The starting design was a 121-residue nanobody that lay along a mostly helical surface of large ribosomal subunit protein uL29 from Candidatus Terrybacteria.

Target: MNTGLIMDIGDIRGKGDKELLSDLHDQREALRSARFELAAGRKKNIRAIREIRQTIAKMLTVLAERHRSA

Starting design: QVQLVESGGGLVQAGGSLRLSCAASGFTSDVWRMEWYRQAPGKEREGVASIQKYGHGTRYADSVKGRFTISRDNAKNTVYLQMNSLKPEDTAVYYCNVLDYGDDGDEENYWGQGTQVTVSA

Structure prediction before any mutation:
């Protein structure tokens, strides 16, 4: 599970499209794994789930901005 | 049309084995992760097993580790759950789950109708 610091939107905007899409995939998979662990009865760090969700939301925001500008 | 079809459930004596299957069809994108969940009457649905494409990242509930094995056949887009050494506590409806993402990033959560597994003492 990727439990690093919450990624700032400025850091996300500095990433190229390929890197950002790859990072988004990794964050979504981390979220899926964390949710499965909770559903399987293993209590995991819920702050990490919230942080992953926040990071995904920021990445989607940046991708949407770029799609409109392209 | 997206469909998830489970099969392989039934009545079995404790200590027995069953193999569940879930065929996924109608997906236009890559089905990266497939999961099994179960729900016994009066209980919350719980995660049982999870597998990523290419077989990486398998995960199991502690209660089934060593007894259940998840696998998949990517050519058939089908996930399997081999259940050995079954216990009455394994009695539940077993559900197949796929999470997909639309073009706008919305999560699309797909469930099968479920297959009943009943383990008698």
């Amino acid at each position: 599970m990727n439990t690093g610091l919450i990624m700032d939107i400025g850091d996300i905007r500095g990433k190229g499209d390929k890197e950002l899409l790859s990072d988004l995939h990794d964050q979504r998979e981390a979220l899926r794994s964390a949710r499965f662990e909770l559903a399987a009865g293993r209590k995991k760090n819920i702050r990490a789930i919230r942080e992953i969700r926040q990071t995904i939301a920021k990445m989607l925001t940046v991708l949407a901005e770029r799609h409109r500008s392209a | 049309q997206v469909q998830l079809v489970e099969s392989g459930g039934g009545l079995v004596q404790a200590g027995g084995s069953l193999r569940l299957s879930c065929a996924a069809s109608g997906f236009t994108s890559d089905v990266w992760r497939m999961e099994w969940y179960r729900q016994a009457p009066g209980k919350e649905r719980e995660g049982v097993a999870s597998i990523q494409k290419y077989g990486h990242g398998t995960r199991y509930a502690d209660s089934v580790k060593g007894r259940f094995t998840i696998s998949r056949d990517n050519a058939k887009n089908t996930v399997y759950l081999q259940m050995n050494s079954l216990k009455p506590e394994d009695t539940a409806v077993y559900y197949c789950n796929v999470l997909d993402y639309g073009d706008d990033g919305d999560e699309e959560n797909y469930w099968g109708q479920g297959t009943q597994v009943t383990v008698s003492a």

In sequential numbering, the binder's Trp32, Arg33 and Gln52 gathered around target Glu29, while CDR3 met target Arg28 and Arg32, and the framework reached target Ala39 and Arg42. All structures and binding outcomes came from prediction, not measurement. Each round altered the best design so far, the template. Residues belong to the binder unless assigned to the target.

Round 1 changed glycine 47 to glutamate and glutamate 107 to proline. Predicted binding strength was far lower than the template's, and no reliable pose emerged. Framework Gly47 had formed a backbone hydrogen bond with target Ala39, an approach that a side chain might obstruct. Proline might also have distorted CDR3, where Glu107 had grazed target Leu31 and Arg35.

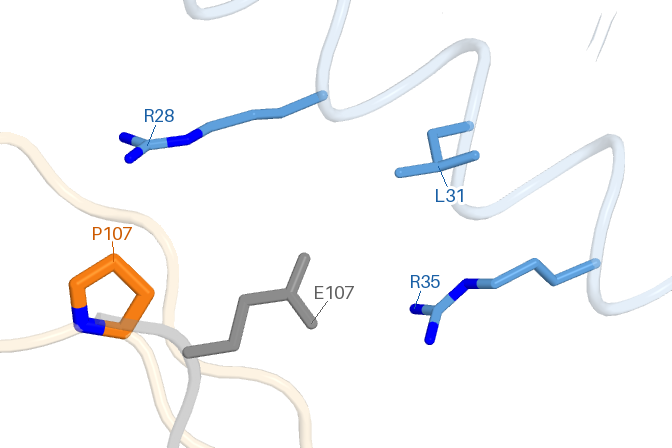
Glutamate 107 (gray) to proline (orange), overlaid on the template pose, with target Arg28, Leu31 and Arg35 (blue). In every panel, a dashed line is a polar contact in that particular model; the text follows the consensus of the predictions, so the two can differ.

Round 2 changed leucine 99 to alanine, glycine 105 to arginine and glutamate 107 to aspartate, all in CDR3. The modelled grip was tighter, and this became the template. Ala99 still packed against target Arg32, Arg105 kept the backbone bond to target Arg28, and Asp107 remained peripheral. Arg33 lost its bond to target Ser33, but Tyr101 gained packing on target His25 and hydrogen bonding with target Arg28, suggesting a better-seated loop.

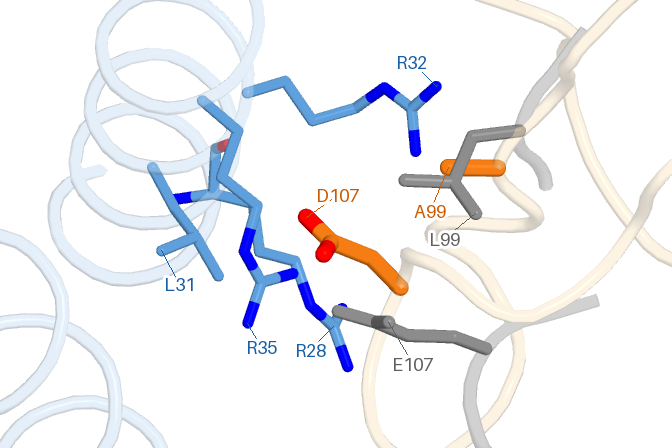
Glutamate 107 to aspartate and leucine 99 to alanine, with target Arg28, Arg32 and Arg35.

Round 3 changed glutamine 52 to asparagine, aspartate 106 to glutamate and aspartate 107 to arginine. This made predicted binding much weaker and the placement uncertain. The shorter asparagine may not have reached target Glu29, the hydrogen-bond partner of Gln52, and Arg107 brought positive charge toward an arginine-rich surface.

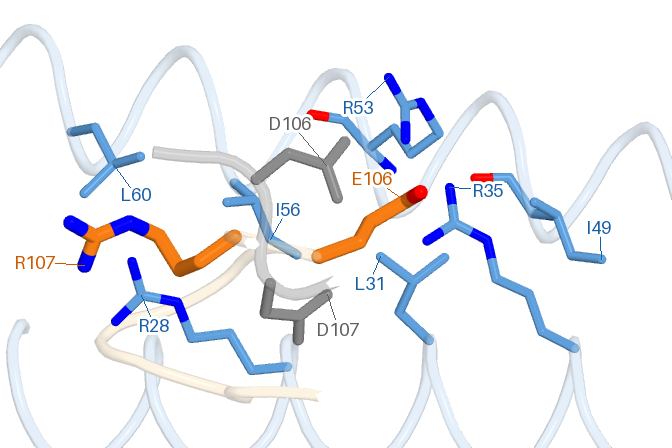
Aspartate 107 to arginine and aspartate 106 to glutamate, overlaid with target Arg28, Arg35 and Arg53.

In round 4, glutamate 46 to tyrosine, glutamine 52 to arginine and alanine 99 to tryptophan appeared to impair modelled binding severely. No dependable pose resulted, so crowding by Arg52 at target Glu29, or by Trp99 at target Arg32, remained conjecture.

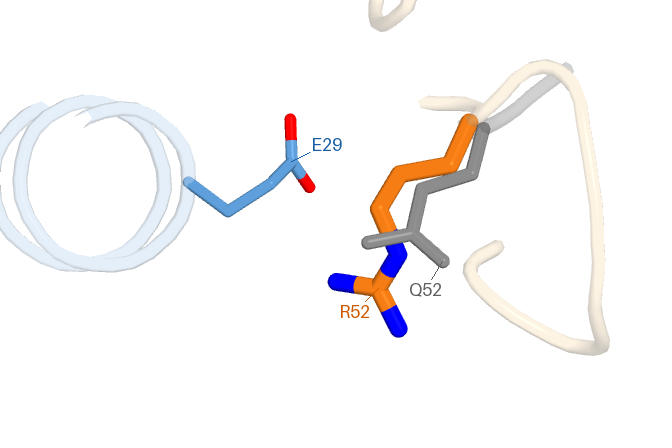
Glutamine 52 to arginine, overlaid with target Glu29.

Round 5 changed serine 50 to tryptophan and glycine 102 to lysine. Predicted binding improved, and both substitutions were carried forward. In CDR2, Trp50 packed against target Phe36 as serine had, presumably offering that ring a broader surface. Lys102 added a backbone bond to target Arg28, and Asp103 settled against target Leu21. Glu35 lost its packing on target Phe36, and the Tyr101 backbone its bond to target Arg28.

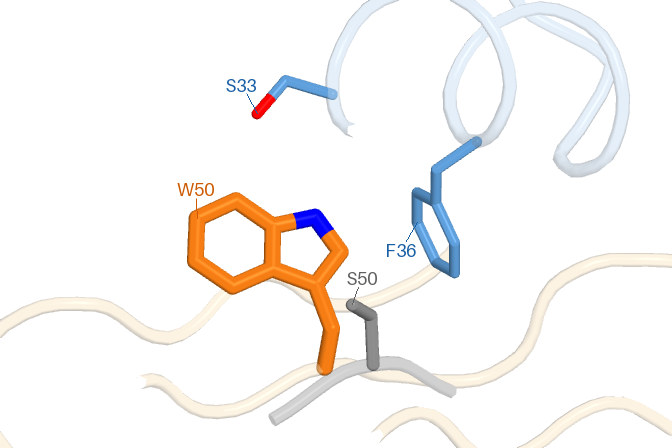
Serine 50 to tryptophan, with target Ser33 and Phe36.

Round 6 changed tryptophan 50 to leucine, glutamine 52 to lysine and aspartate 103 to methionine. The calculation suggested poorer binding. Leu50 still met target Phe36, and Met103 reached target His67 as well as Leu21. However, Lys52 lost the hydrogen bond to target Glu29 despite its complementary charge. Trp32 also stopped packing on target Glu29, and Arg59 on target Phe36, suggesting a looser centre.

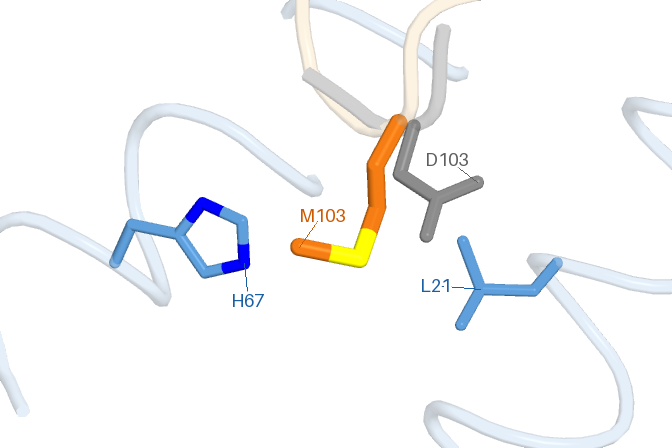
Aspartate 103 to methionine, with target Leu21 and His67.

Round 7 changed glycine 47 to arginine and tyrosine 101 to phenylalanine. Computed binding strength fell far below the template's, with no trustworthy pose. Phenylalanine lacks the hydroxyl that probably bonded target Glu29, and arginine may have blocked the backbone approach to target Ala39.

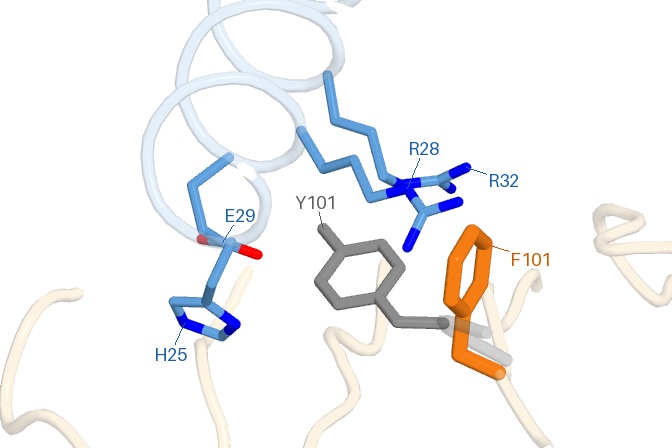
Tyrosine 101 to phenylalanine, overlaid with target His25, Arg28, Glu29 and Arg32.

Round 8 changed lysine 53 to glutamate, alanine 99 to leucine and arginine 105 to glycine. The predicted grip was much looser and the pose unresolved. The reversions, beside target Arg32 and Arg28, may have undone the gain of round 2. Lys53 had made no steady contact, leaving its role unexplained.

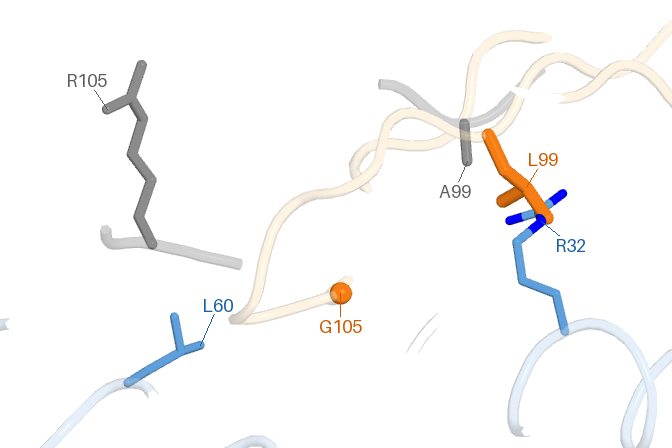
Arginine 105 to glycine and alanine 99 to leucine, overlaid with target Arg32 and Leu60.

In round 9, glutamate 46 to proline, asparagine 97 to glycine and aspartate 103 to leucine made expected binding far weaker. The binder could not be placed reliably. Glycine removed the side chain that had hydrogen-bonded to target Arg32, and proline may have strained the framework near target Ala39.

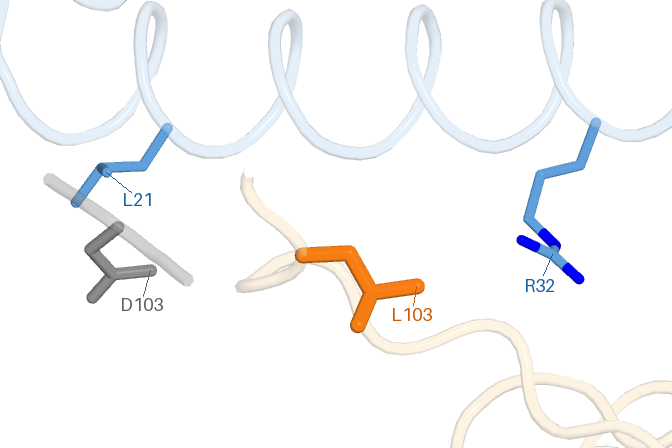
Aspartate 103 to leucine, overlaid with target Leu21 and Arg32.

In round 10, valine 48 to arginine and tryptophan 50 to isoleucine appeared to impair computed binding greatly, leaving no clear pose. Both sites had adjoined target Phe36. Isoleucine gave up aromatic surface there, while arginine put a charge at a normally buried framework position, and either could have been responsible.

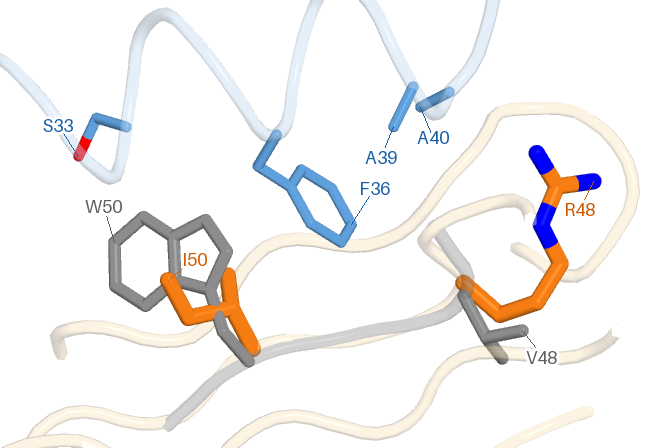
Tryptophan 50 to isoleucine and valine 48 to arginine, overlaid with target Phe36 and Ala39.

After round 11 changed tyrosine 101 to tryptophan, aspartate 103 to methionine and asparagine 109 to threonine, predicted binding deteriorated. Tyr101 had lain across target His25, Arg28, Glu29 and Arg32, bonding the glutamate, whereas Trp101 packed only on target Arg28. Met103 exchanged target Leu21 for Leu63, and Thr109 lost the bond to target Arg32. New packing by Arg33 and Glu35 apparently did not compensate.

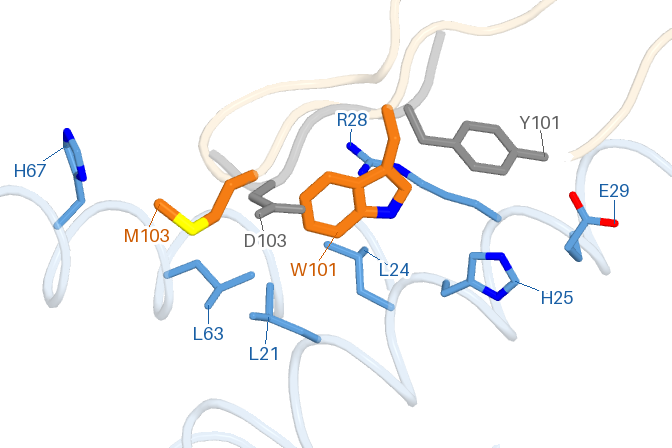
Tyrosine 101 to tryptophan and aspartate 103 to methionine, with target Leu21, Arg28, Glu29 and Leu63.

Round 12 changed glutamate 46 to glutamine, aspartate 103 to tyrosine and aspartate 104 to arginine. Modelling suggested much poorer binding and gave no convincing pose. Glu46 and Asp104 had only brushed the target. Tyrosine may have been too bulky beside target Leu21, or losing acidic groups may have suited this basic site poorly.

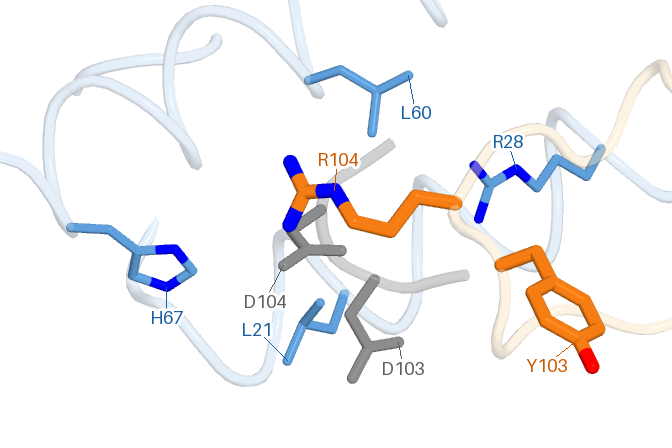
Aspartate 103 to tyrosine and aspartate 104 to arginine, overlaid with target Leu21, Leu60 and His67.

Round 13 changed tyrosine 101 to phenylalanine, aspartate 103 to leucine and aspartate 107 to asparagine. Predicted binding strength was far lower. Phe101 stayed against target His25 and Arg28 but lost its contacts with target Glu29 and Arg32, consistent with an anchoring role for the hydroxyl. Leu103 merely skimmed target Leu21 and nearby leucines, and Asn107 remained marginal.

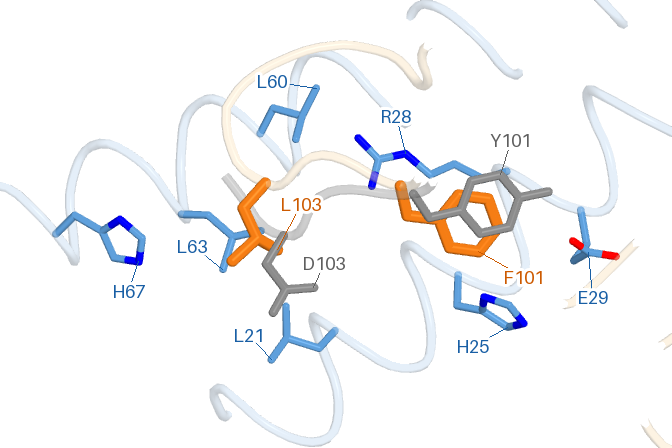
Tyrosine 101 to phenylalanine and aspartate 103 to leucine, with target Leu21, His25, Arg28 and Glu29.

Round 14 changed alanine 99 to isoleucine, tyrosine 101 to serine and arginine 105 to glutamine. The computed grip was far looser and the placement doubtful. Serine removed the ring that had spanned the target helix, and branched isoleucine may have crowded target Arg32.

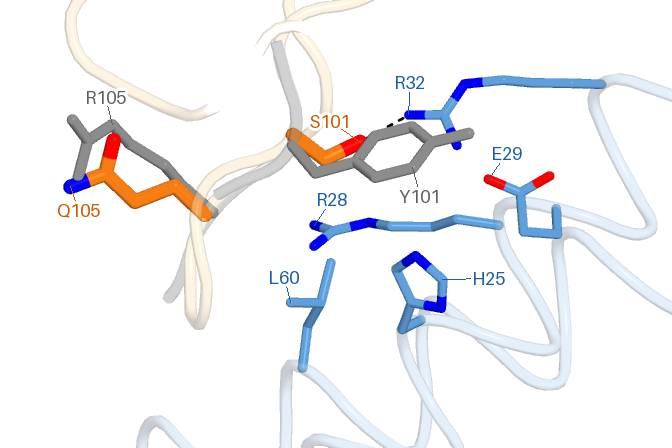
Tyrosine 101 to serine and arginine 105 to glutamine, with target His25, Arg28 and Glu29.

In round 15, glycine 47 to arginine, aspartate 103 to tyrosine and aspartate 107 to serine made predicted binding much weaker, without a credible pose. Added bulk beside target Ala39 or Leu21 was again a plausible cause.

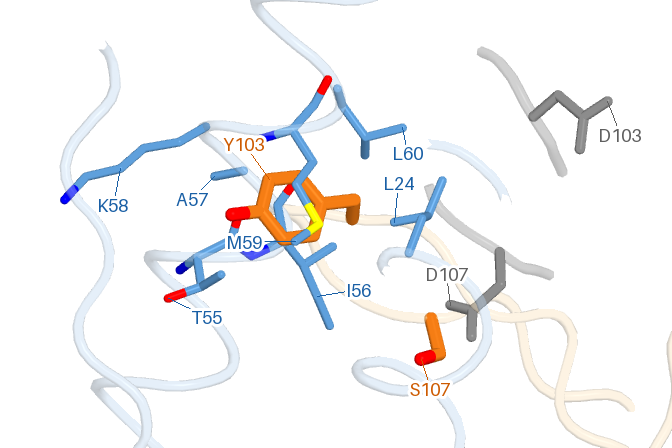
Aspartate 103 to tyrosine and aspartate 107 to serine, overlaid with target Leu24, Ile56 and Leu60.

In round 16, tyrosine 54 to phenylalanine, asparagine 97 to phenylalanine and aspartate 103 to threonine appeared to improve modelled binding, giving a new template. Phe97 traded a hydrogen bond to target Arg32 for packing, possibly a cation–π interaction, and Tyr37 replaced Asn109 in bonding that arginine. Thr103 kept the contact with target Leu21, while position 54 still had no steady partner.

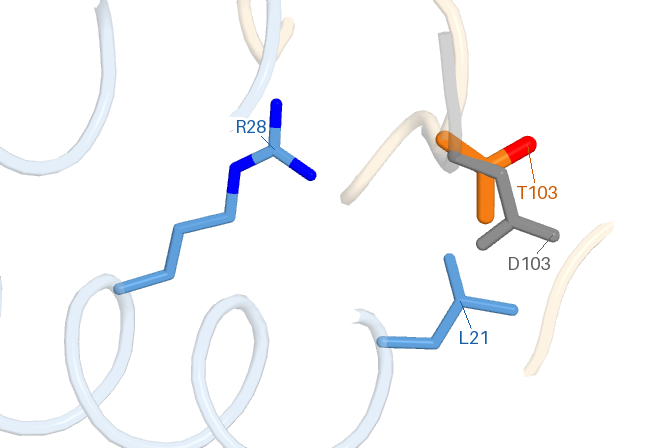
Aspartate 103 to threonine, with target Leu21 and Arg28.

After round 17 changed glycine 47 to lysine and glutamine 52 to valine, predicted binding deteriorated sharply and the pose became unreliable. Valine's side chain cannot hydrogen-bond to target Glu29, and lysine may have disrupted the backbone pairing with target Ala39.

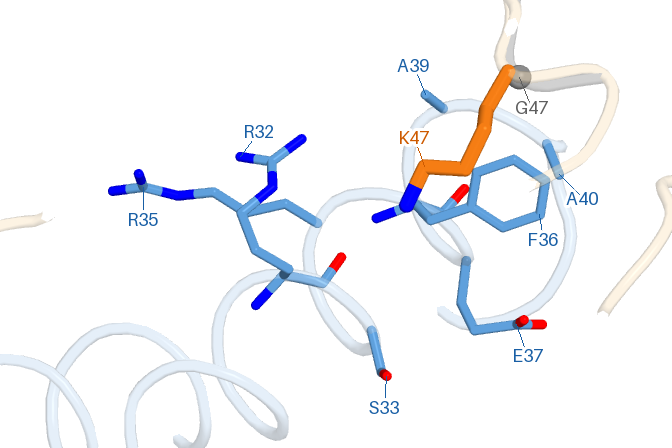
Glycine 47 to lysine, overlaid with target Phe36, Ala39 and Ala40.

The best design came from round 16 and retained gains from rounds 2 and 5. It was predicted to bind far better than the start, with moderate confidence in its interface.

Final design: QVQLVESGGGLVQAGGSLRLSCAASGFTSDVWRMEWYRQAPGKEREGVAWIQKFGHGTRYADSVKGRFTISRDNAKNTVYLQMNSLKPEDTAVYYCFVADYKTDRDDENYWGQGTQVTVSA

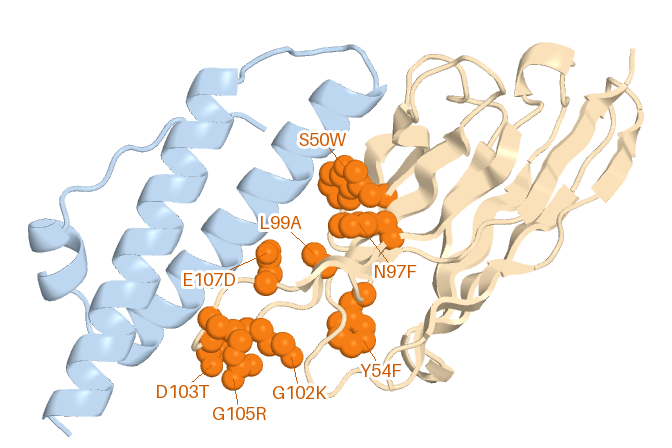
The final complex, with the target pale blue, the binder pale orange and side chains differing from the start as orange spheres.

Because substitutions always came in groups, individual preferences remained inferences. The predictions favored aromatic side chains along the target helix: Trp50 on target Phe36, Phe97 on target Arg32, and Tyr101 across target His25, Arg28 and Glu29. Polar support came from Arg33 and Gln52 at target Glu29, from backbone bonds of Lys102 and Arg105 to target Arg28, and from salt bridges joining Glu35, Arg59 and Asp62 to target Arg32, Glu37 and Arg42, respectively. Small residues were favored at Gly47, Ala99 and Thr103. The predictions disfavored every variant that added a side chain at 47, replaced Gln52, Tyr101 or Trp50, enlarged Ala99, or placed a large hydrophobic residue at 103.